The target was a 3-hydroxyacyl-CoA dehydrogenase from Actinomycetota.

Target sequence: MTPTRHRASPFHDNVVPLRLPAPLTAVQGTLALDLQPRLDPPAVAGPDLRRRRDVERWAHRFAQAAVEIVGGDRPASQLLRWTSREVQQDLERRAMLVARAGGHNPGVARVQPVRPRVRSVHSCFTAPDVAEVSVHVRYGQRSRAVAARFERRGGRWLCTALEFA

Starting minibinder: SREERRRVLKWQLRQLLAALKMYLRRGGESLIEFLRRFAREMYEIFSSDDDGSDAEDVEFLERILKALKNGNFEEAERLLEEFLSQ

Co-folded model of the target and the binder:
């Protein structure tokens, strides 16, 4: 029993389901996994592998929340403590621009006609506490990508740079 | 299948493009290493002799890799956007 893990997270309460909707193999497909670039040097083992898995799981959840924020399905405030000021302002701006084009208020109710689905994450540690990440997101038949920089601060991964393509 | 390989290629090129756009906007030495490694790994995967793969796609990856190696990041962005717009 580990009660010390009761700390608040945007993904513990009601931002992202506690259970993933599908297994990882259903999300990525077997051929897509076989064709994945190997972006880090071979890991020796131990804490580096654990830290890489941590950031990739976080990046998956973060990217899902970010695309939902931009699309209007989630309020940008849910990532306030996990984004730099510049990234937070960028998310708010993008969400407002999309909301004005679609005639809705961001984060009030589900408004996206197709649910975005994060499919795969590629990460590279460039320093012990800095990871560069790129994420594939599916919108039905269309795809987008999210690039993010995560820096480890105070026991959490802070997004300090973010870009969409 | 050939179609599936090309779909995966386009997904990964879009991921490369997102990281490249982040570099062009914010800079960062770490992103250059990420971009070059990503492109090199894609080239090695798709240039494999497993299946007479699309020479056109391998040539494109080679162009992207050369542009990134030579520091021609705006050219790399333009090439990626053209490829992905089709």
């Amino acid at each position: 029993m580990t009660p010390t893990r009761h700390r608040a997270s945007p993904f513990h309460d009601n931002v992202v389901p506690l259970r993933l909707p599908a297994p990882l193999t259903a999300v990525q497909g077997t051929l897509a996994l076989d064709l994945q670039p190997r972006l880090d040097p071979p890991a020796v083992a131990g804490p580096d592998l654990r830290r890489r898995r941590d950031v990739e799981r976080w990046a998956h959840r973060f990217a899902q929340a970010a695309v939902e924020i931009v699309g209007g399905d989630r309020p940008a405030s849910q990532l306030l403590r996990w984004t730099s000021r510049e990234v937070q302002q960028d998310l708010e701006r993008r969400a407002m621009l999309v909301a004005r084009a679609g005639g809705h208020n961001p984060g009030v109710a589900r408004v996206q006609p197709v649910r975005p689905r994060v499919r795969s994450v590629h990460s590279c540690f460039t320093a012990p506490d800095v990871a560069e990440v790129s994420v594939h997101v599916r919108y039905g038949q269309r795809s987008r990508a999210v690039a993010a920089r995560f820096e480890r601060r105070g026991g959490r991964w802070l997004c300090t740079a973010l870009e969409f393509a | 299948s050939r179609e599936e390989r090309r779909r995966v290629l386009k997904w990964q090129l879009r991921q490369l493009l997102a990281a490249l756009k982040m570099y062009l906007r914010r800079g960062g030495e770490s992103l250059i290493e990420f971009l070059r490694r990503f492109a090199r790994e894609m080239y090695e995967i798709f240039s494999s002799d497993d299946d007479g793969s699309d020479a056109e796609d391998v040539e494109f990856l080679e162009r992207i890799l050369k542009a990134l190696k030579n520091g021609n990041f705006e050219e790399a962005e333009r090439l990626l956007e053209e490829f992905l717009s089709q």

All structures and outcomes described here were predicted by computer, and none was measured.

The first variant put phenylalanine in place of the binder's Glu41, and computed binding went down sharply. The glutamate, on the second helix, had rested against the target's Pro37 and Arg38. With the aromatic ring there, no reliable pose emerged. Perhaps that arginine suited an acidic neighbour better.

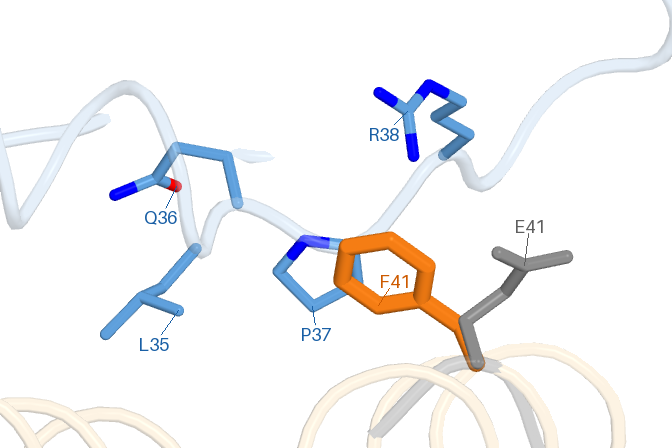
Phenylalanine (orange) in place of Glu41 (gray), overlaid on the earlier pose, with target Leu35, Gln36, Pro37 and Arg38 in blue. Each close-up shows one of several predicted models, with close polar atoms joined by dashes; the text counts only contacts that most of the models share.

Glutamate in place of Gln15, on the binder's first helix, was predicted to weaken binding. The glutamine had hydrogen-bonded to the target's His122 and twice to Ser134. Glutamate kept the histidine bond but lost both serine bonds and its packing on His136, while the binder's Arg14 also lost contacts. A carboxylate cannot donate hydrogen bonds as an amide does, and its charge probably fitted poorly against these strands.

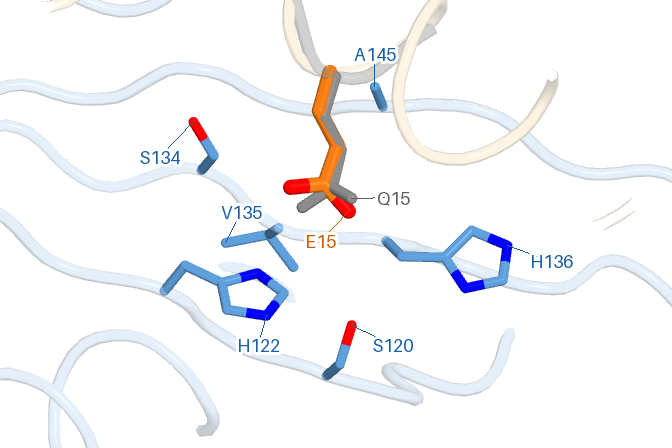
Glutamate in place of Gln15, with target His122, Ser134 and His136.

With arginine in place of the binder's Glu41, the modelled interaction got much weaker. The binder took a different pose, in which the arginine hydrogen-bonded to the target's Ser120 instead of lying against Pro37 and Arg38. Repulsion from Arg38 may have contributed.

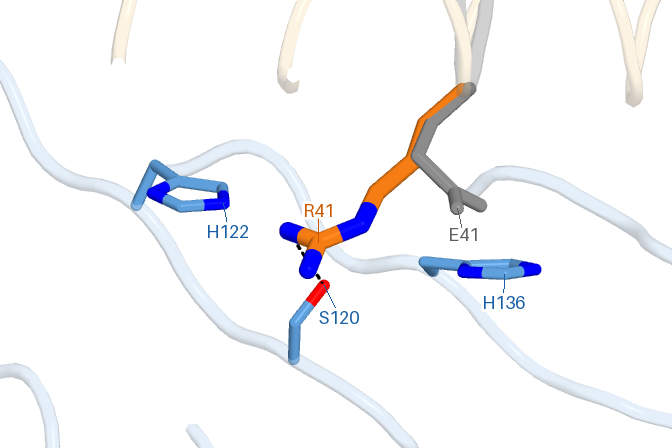
Arginine in place of Glu41, with the old binder overlaid on the new pose near target Ser120, His122 and His136.

The next variant combined alanine in place of the binder's Arg14, valine in place of Glu41 and aspartate in place of Ile45. Computed binding fell steeply, leaving no trustworthy pose. Arg14 had covered the target's Arg144, Ala145 and Ala165, Glu41 had touched Pro37 and Arg38, and Ile45 had met Leu35. Shortening two side chains and charging a hydrophobic one could each have hurt.

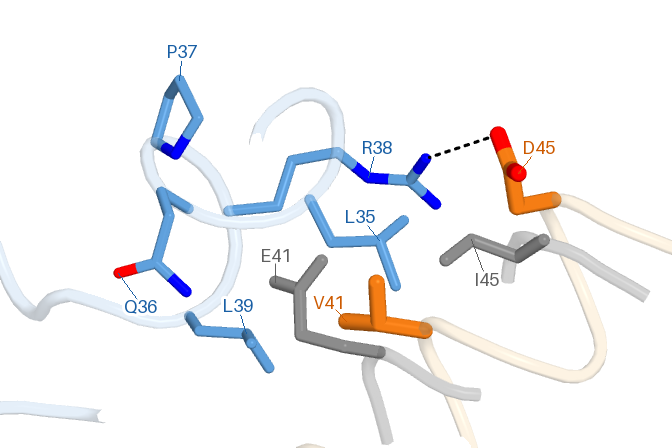
Valine in place of Glu41 and aspartate in place of Ile45, beside target Leu35 through Leu39.

Glutamate in place of the binder's Asp51 left predicted binding about the same. This loop position made no persistent contact with the target in either form, and the charge was conserved. The starting design remained the baseline.

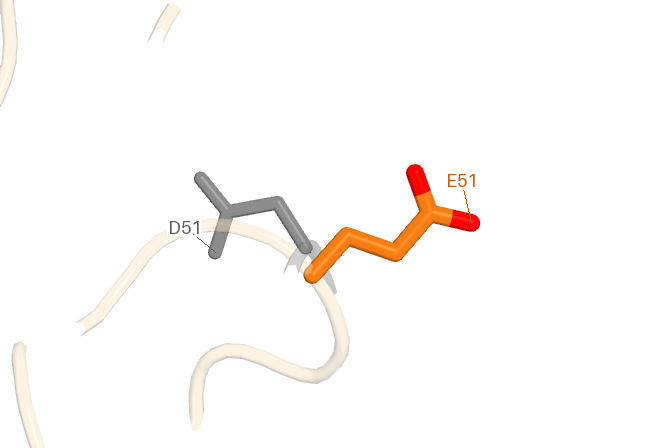
Glutamate in place of Asp51, with no target residue near enough to draw.

Alanine in place of Arg37, on the binder's second helix, was predicted to weaken binding greatly. The arginine had leaned on the target's Leu39 and hydrogen-bonded to its backbone. The variant had no dependable pose, suggesting that this long side chain helped hold the helix in position.

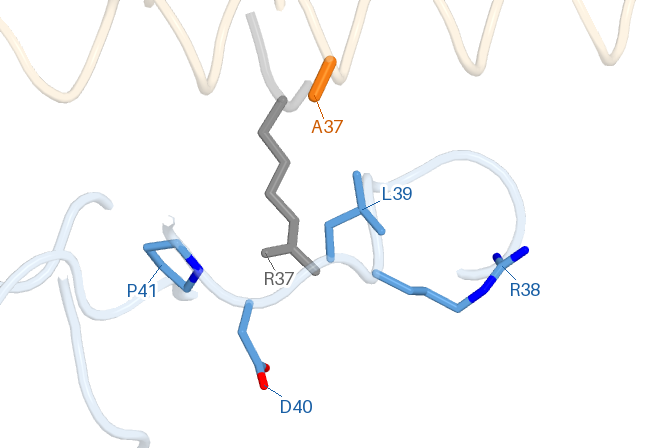
Alanine in place of Arg37, near target Arg38, Leu39, Asp40 and Pro41.

Then came tyrosine in place of the binder's Trp11, phenylalanine in place of Arg26 and tryptophan in place of Gly27. The modelled interaction got far weaker. The original residues had met the target's His136, Ala161 and, faintly, Arg149, respectively. Two new rings around the end of the first helix might have crowded the site, but without a credible pose the cause stayed open.

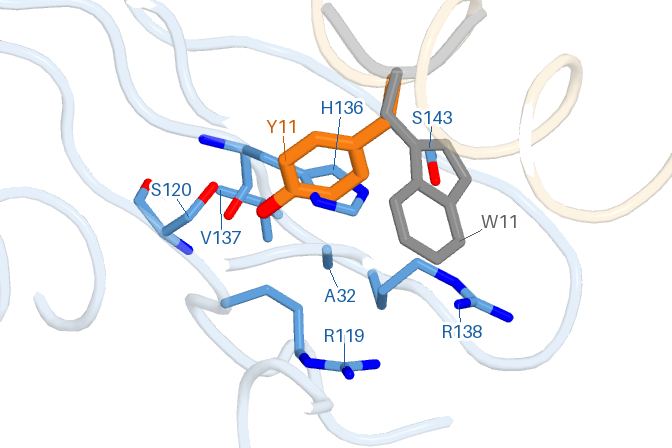
Tyrosine in place of Trp11, overlaid on the earlier pose near target Ser120, His136 and Arg138.

With tyrosine in place of the binder's Ser30, computed binding went down. Both residues sat against the target's Thr126 and Glu132, but only serine hydrogen-bonded to the glutamate. The pose moved, and the binder's Arg14 and Gln15 lost contacts too. Tyrosine's hydroxyl probably lay too far out to stand in for serine's.

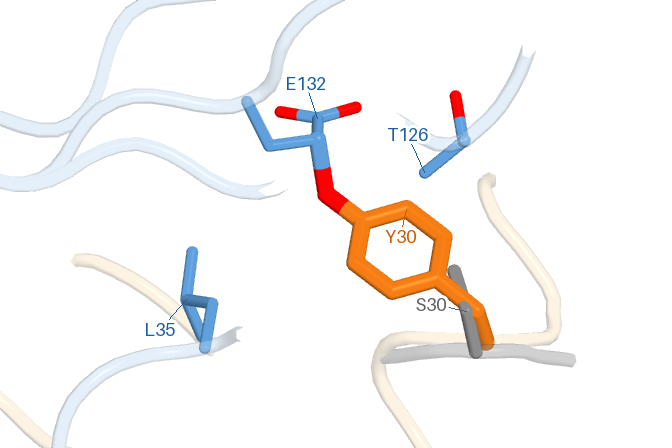
Tyrosine in place of Ser30, with the old binder overlaid on the new pose near target Thr126 and Glu132.

Lysine in place of the binder's Arg25, phenylalanine in place of Ser30 and asparagine in place of Phe46 were together predicted to weaken binding severely. Lysine preserved the salt bridge to the target's Glu163, and position 46 gave up only a glancing contact with Leu35. Phenylalanine, like tyrosine, lost the bond to Glu132 as the pose shifted. That made position 30 a suspect, though losing Phe46 might also have loosened the binder's fold.

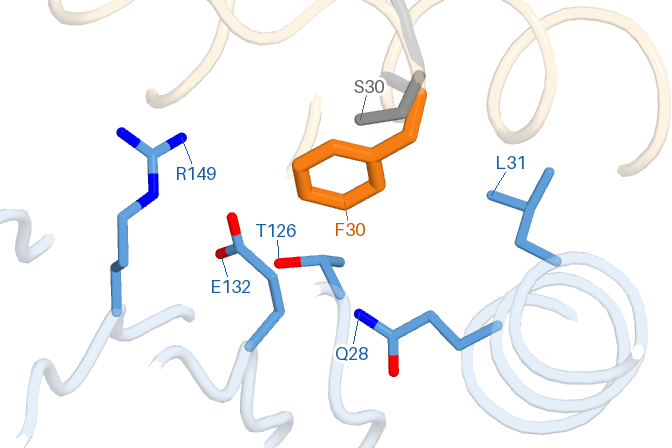
Phenylalanine in place of Ser30, with the old binder overlaid on the new pose near target Thr126, Glu132 and Arg149.

Another variant carried tyrosine in place of the binder's Gln12, methionine in place of Gln15 and leucine in place of Asp49. The modelled interaction got stronger. Tyrosine packed against the target's Leu35, where glutamine had bonded to the backbone. Methionine gave up glutamine's side-chain hydrogen bonds but kept the bond from its own backbone to the target's Ser134, and still lay across Val135, His136 and Ala145. Position 49 had no lasting contact before or after. Hydrophobic packing may have outweighed the lost bonds, although no edit could be credited alone. All three entered the new baseline.

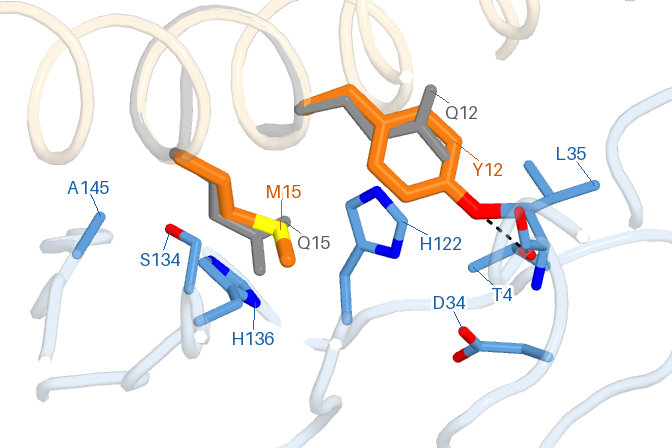
Methionine in place of Gln15 and tyrosine in place of Gln12, with the old binder overlaid on the new pose near target Leu35, His122, Ser134 and His136.

Against this baseline, phenylalanine in place of the binder's Glu4, tyrosine in place of Arg37 and alanine in place of Leu49 sent computed binding far down. Phenylalanine found the target's Val27, and position 49 still made no stable contact. Arg37, however, had held the target's Leu39 backbone and formed a salt bridge with Asp40, and tyrosine did neither. The pose shifted as well. Given the earlier alanine result, losing the arginine was a likely contributor.

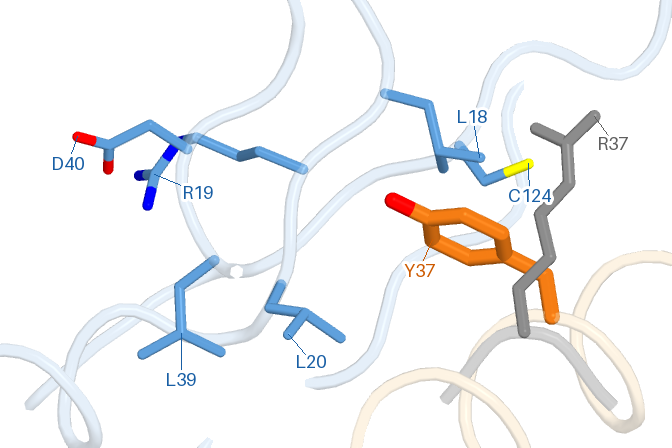
Tyrosine in place of Arg37, near target Leu39, Asp40 and Cys124.

Phenylalanine in place of the binder's Glu41, now on the updated baseline, was predicted to weaken binding substantially. The ring kept contact with the target's Arg38 and added Leu35. But the binder moved, gaining some contacts elsewhere while Arg14 left the target's Ala145 and Ala165, and Met15 lost its bond to Ser134. The extra packing apparently could not pay for unseating the first helix.

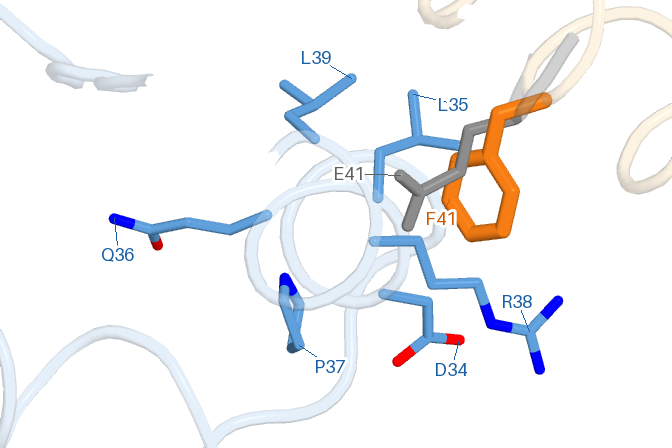
Phenylalanine in place of Glu41, beside target Asp34 through Leu39.

With tryptophan in place of the binder's Tyr12, glutamine in place of Gly27 and glutamine in place of Arg37, the modelled interaction got weaker. In a shifted pose, tryptophan extended its reach from the target's Leu35 to Gln36 and Pro37, while position 27 lost its faint touch on Arg149. Gln37 bonded to the backbone of the target's Leu39 and Asp40 but could form no salt bridge. The missing charge may have mattered, though the edits were not separated.

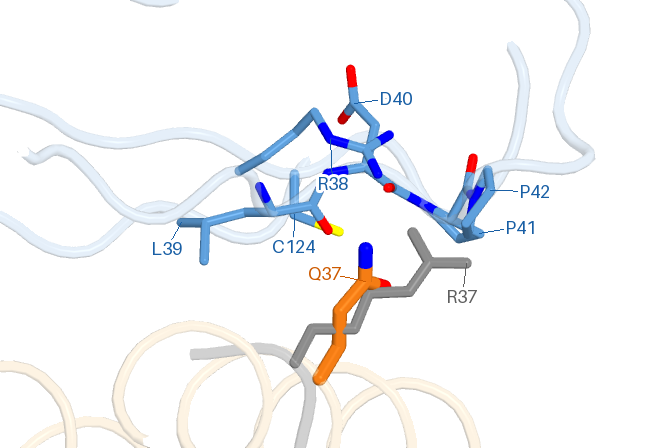
Glutamine in place of Arg37, near target Leu39, Asp40 and Cys124.

Glutamate in place of Trp11, on the binder's first helix, made computed binding go up. Like the tryptophan, it rested on the target's His136, and it added a salt bridge to Arg138. The pose adjusted, and the binder's Ser30 gained a hydrogen bond to the target's Thr126. Here, complementary charge seemed worth more than a large ring. This variant became the baseline.

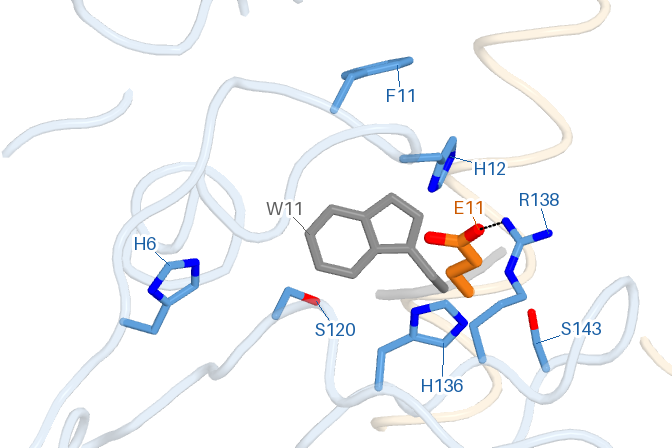
Glutamate in place of Trp11, with target His136 and Arg138.

Glycine in place of the binder's Glu44 was predicted to weaken binding. Neither residue consistently touched the target, although the pose moved and the binder's Tyr12 picked up the target's Pro37. The contacts did not explain the decline. Glycine's flexibility may have destabilized the second helix.

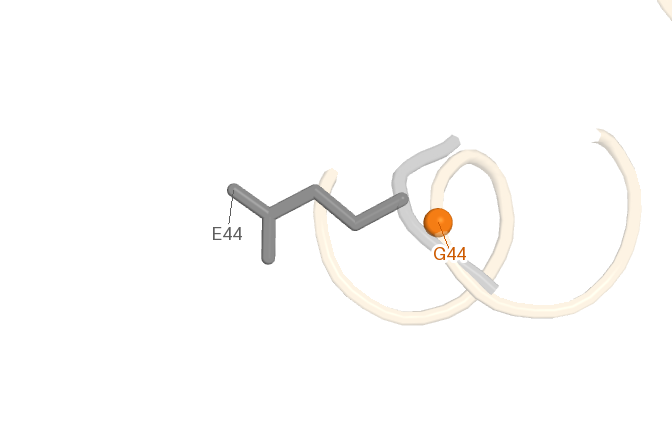
Glycine in place of Glu44, with no target residue within drawing range.

The best design overall therefore carried Glu11, Tyr12, Met15 and Leu49. Its modelled interaction was far stronger than the starting design's, and its interface was predicted with confidence.

Final sequence: SREERRRVLKEYLRMLLAALKMYLRRGGESLIEFLRRFAREMYEIFSSLDDGSDAEDVEFLERILKALKNGNFEEAERLLEEFLSQ

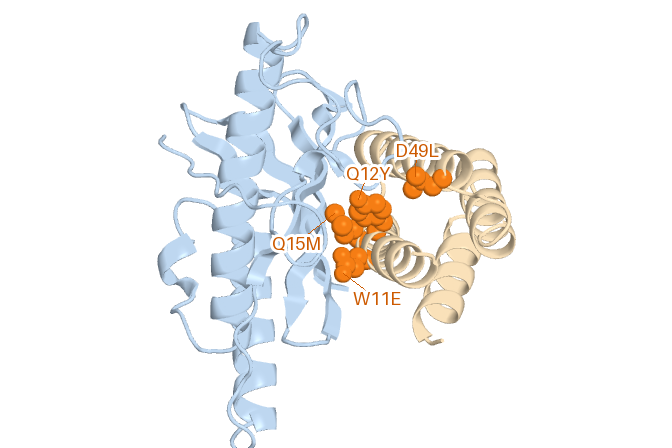
The final complex, with the target pale blue, the binder pale orange and the changed side chains as orange spheres.

Taken together, the predictions favored a first helix lying closely along the target's strands. The binder's Arg14, Met15, Ala18 and Met22 covered a largely nonpolar surface including the target's Ala145, Ala147, Ala161 and Ala165. Position 15 accommodated a neutral, flexible side chain and fared worse with an acidic one. Around that surface, the binder's Glu11 paired with the target's Arg138, Arg25 with Glu163, and Arg26 with Glu86, though only the first pairing was tested by a single edit.

On the second helix, the predictions favored a small hydrogen-bonding residue at 30, facing the target's Thr126 and Glu132. Next to it, the binder's Phe34 and Phe38, never varied, supplied aromatic packing around the target's His122. Arg37 and Glu41 were best retained, since every variant replacing either lost computed binding, even though in the final pose Arg37 touched only the target's Cys124 and Glu41 had no clear contact. The changes to avoid, by these predictions, were rings at 30 or 41, positive charge at 41, removal of Arg37, and glycine at 44 within the helix.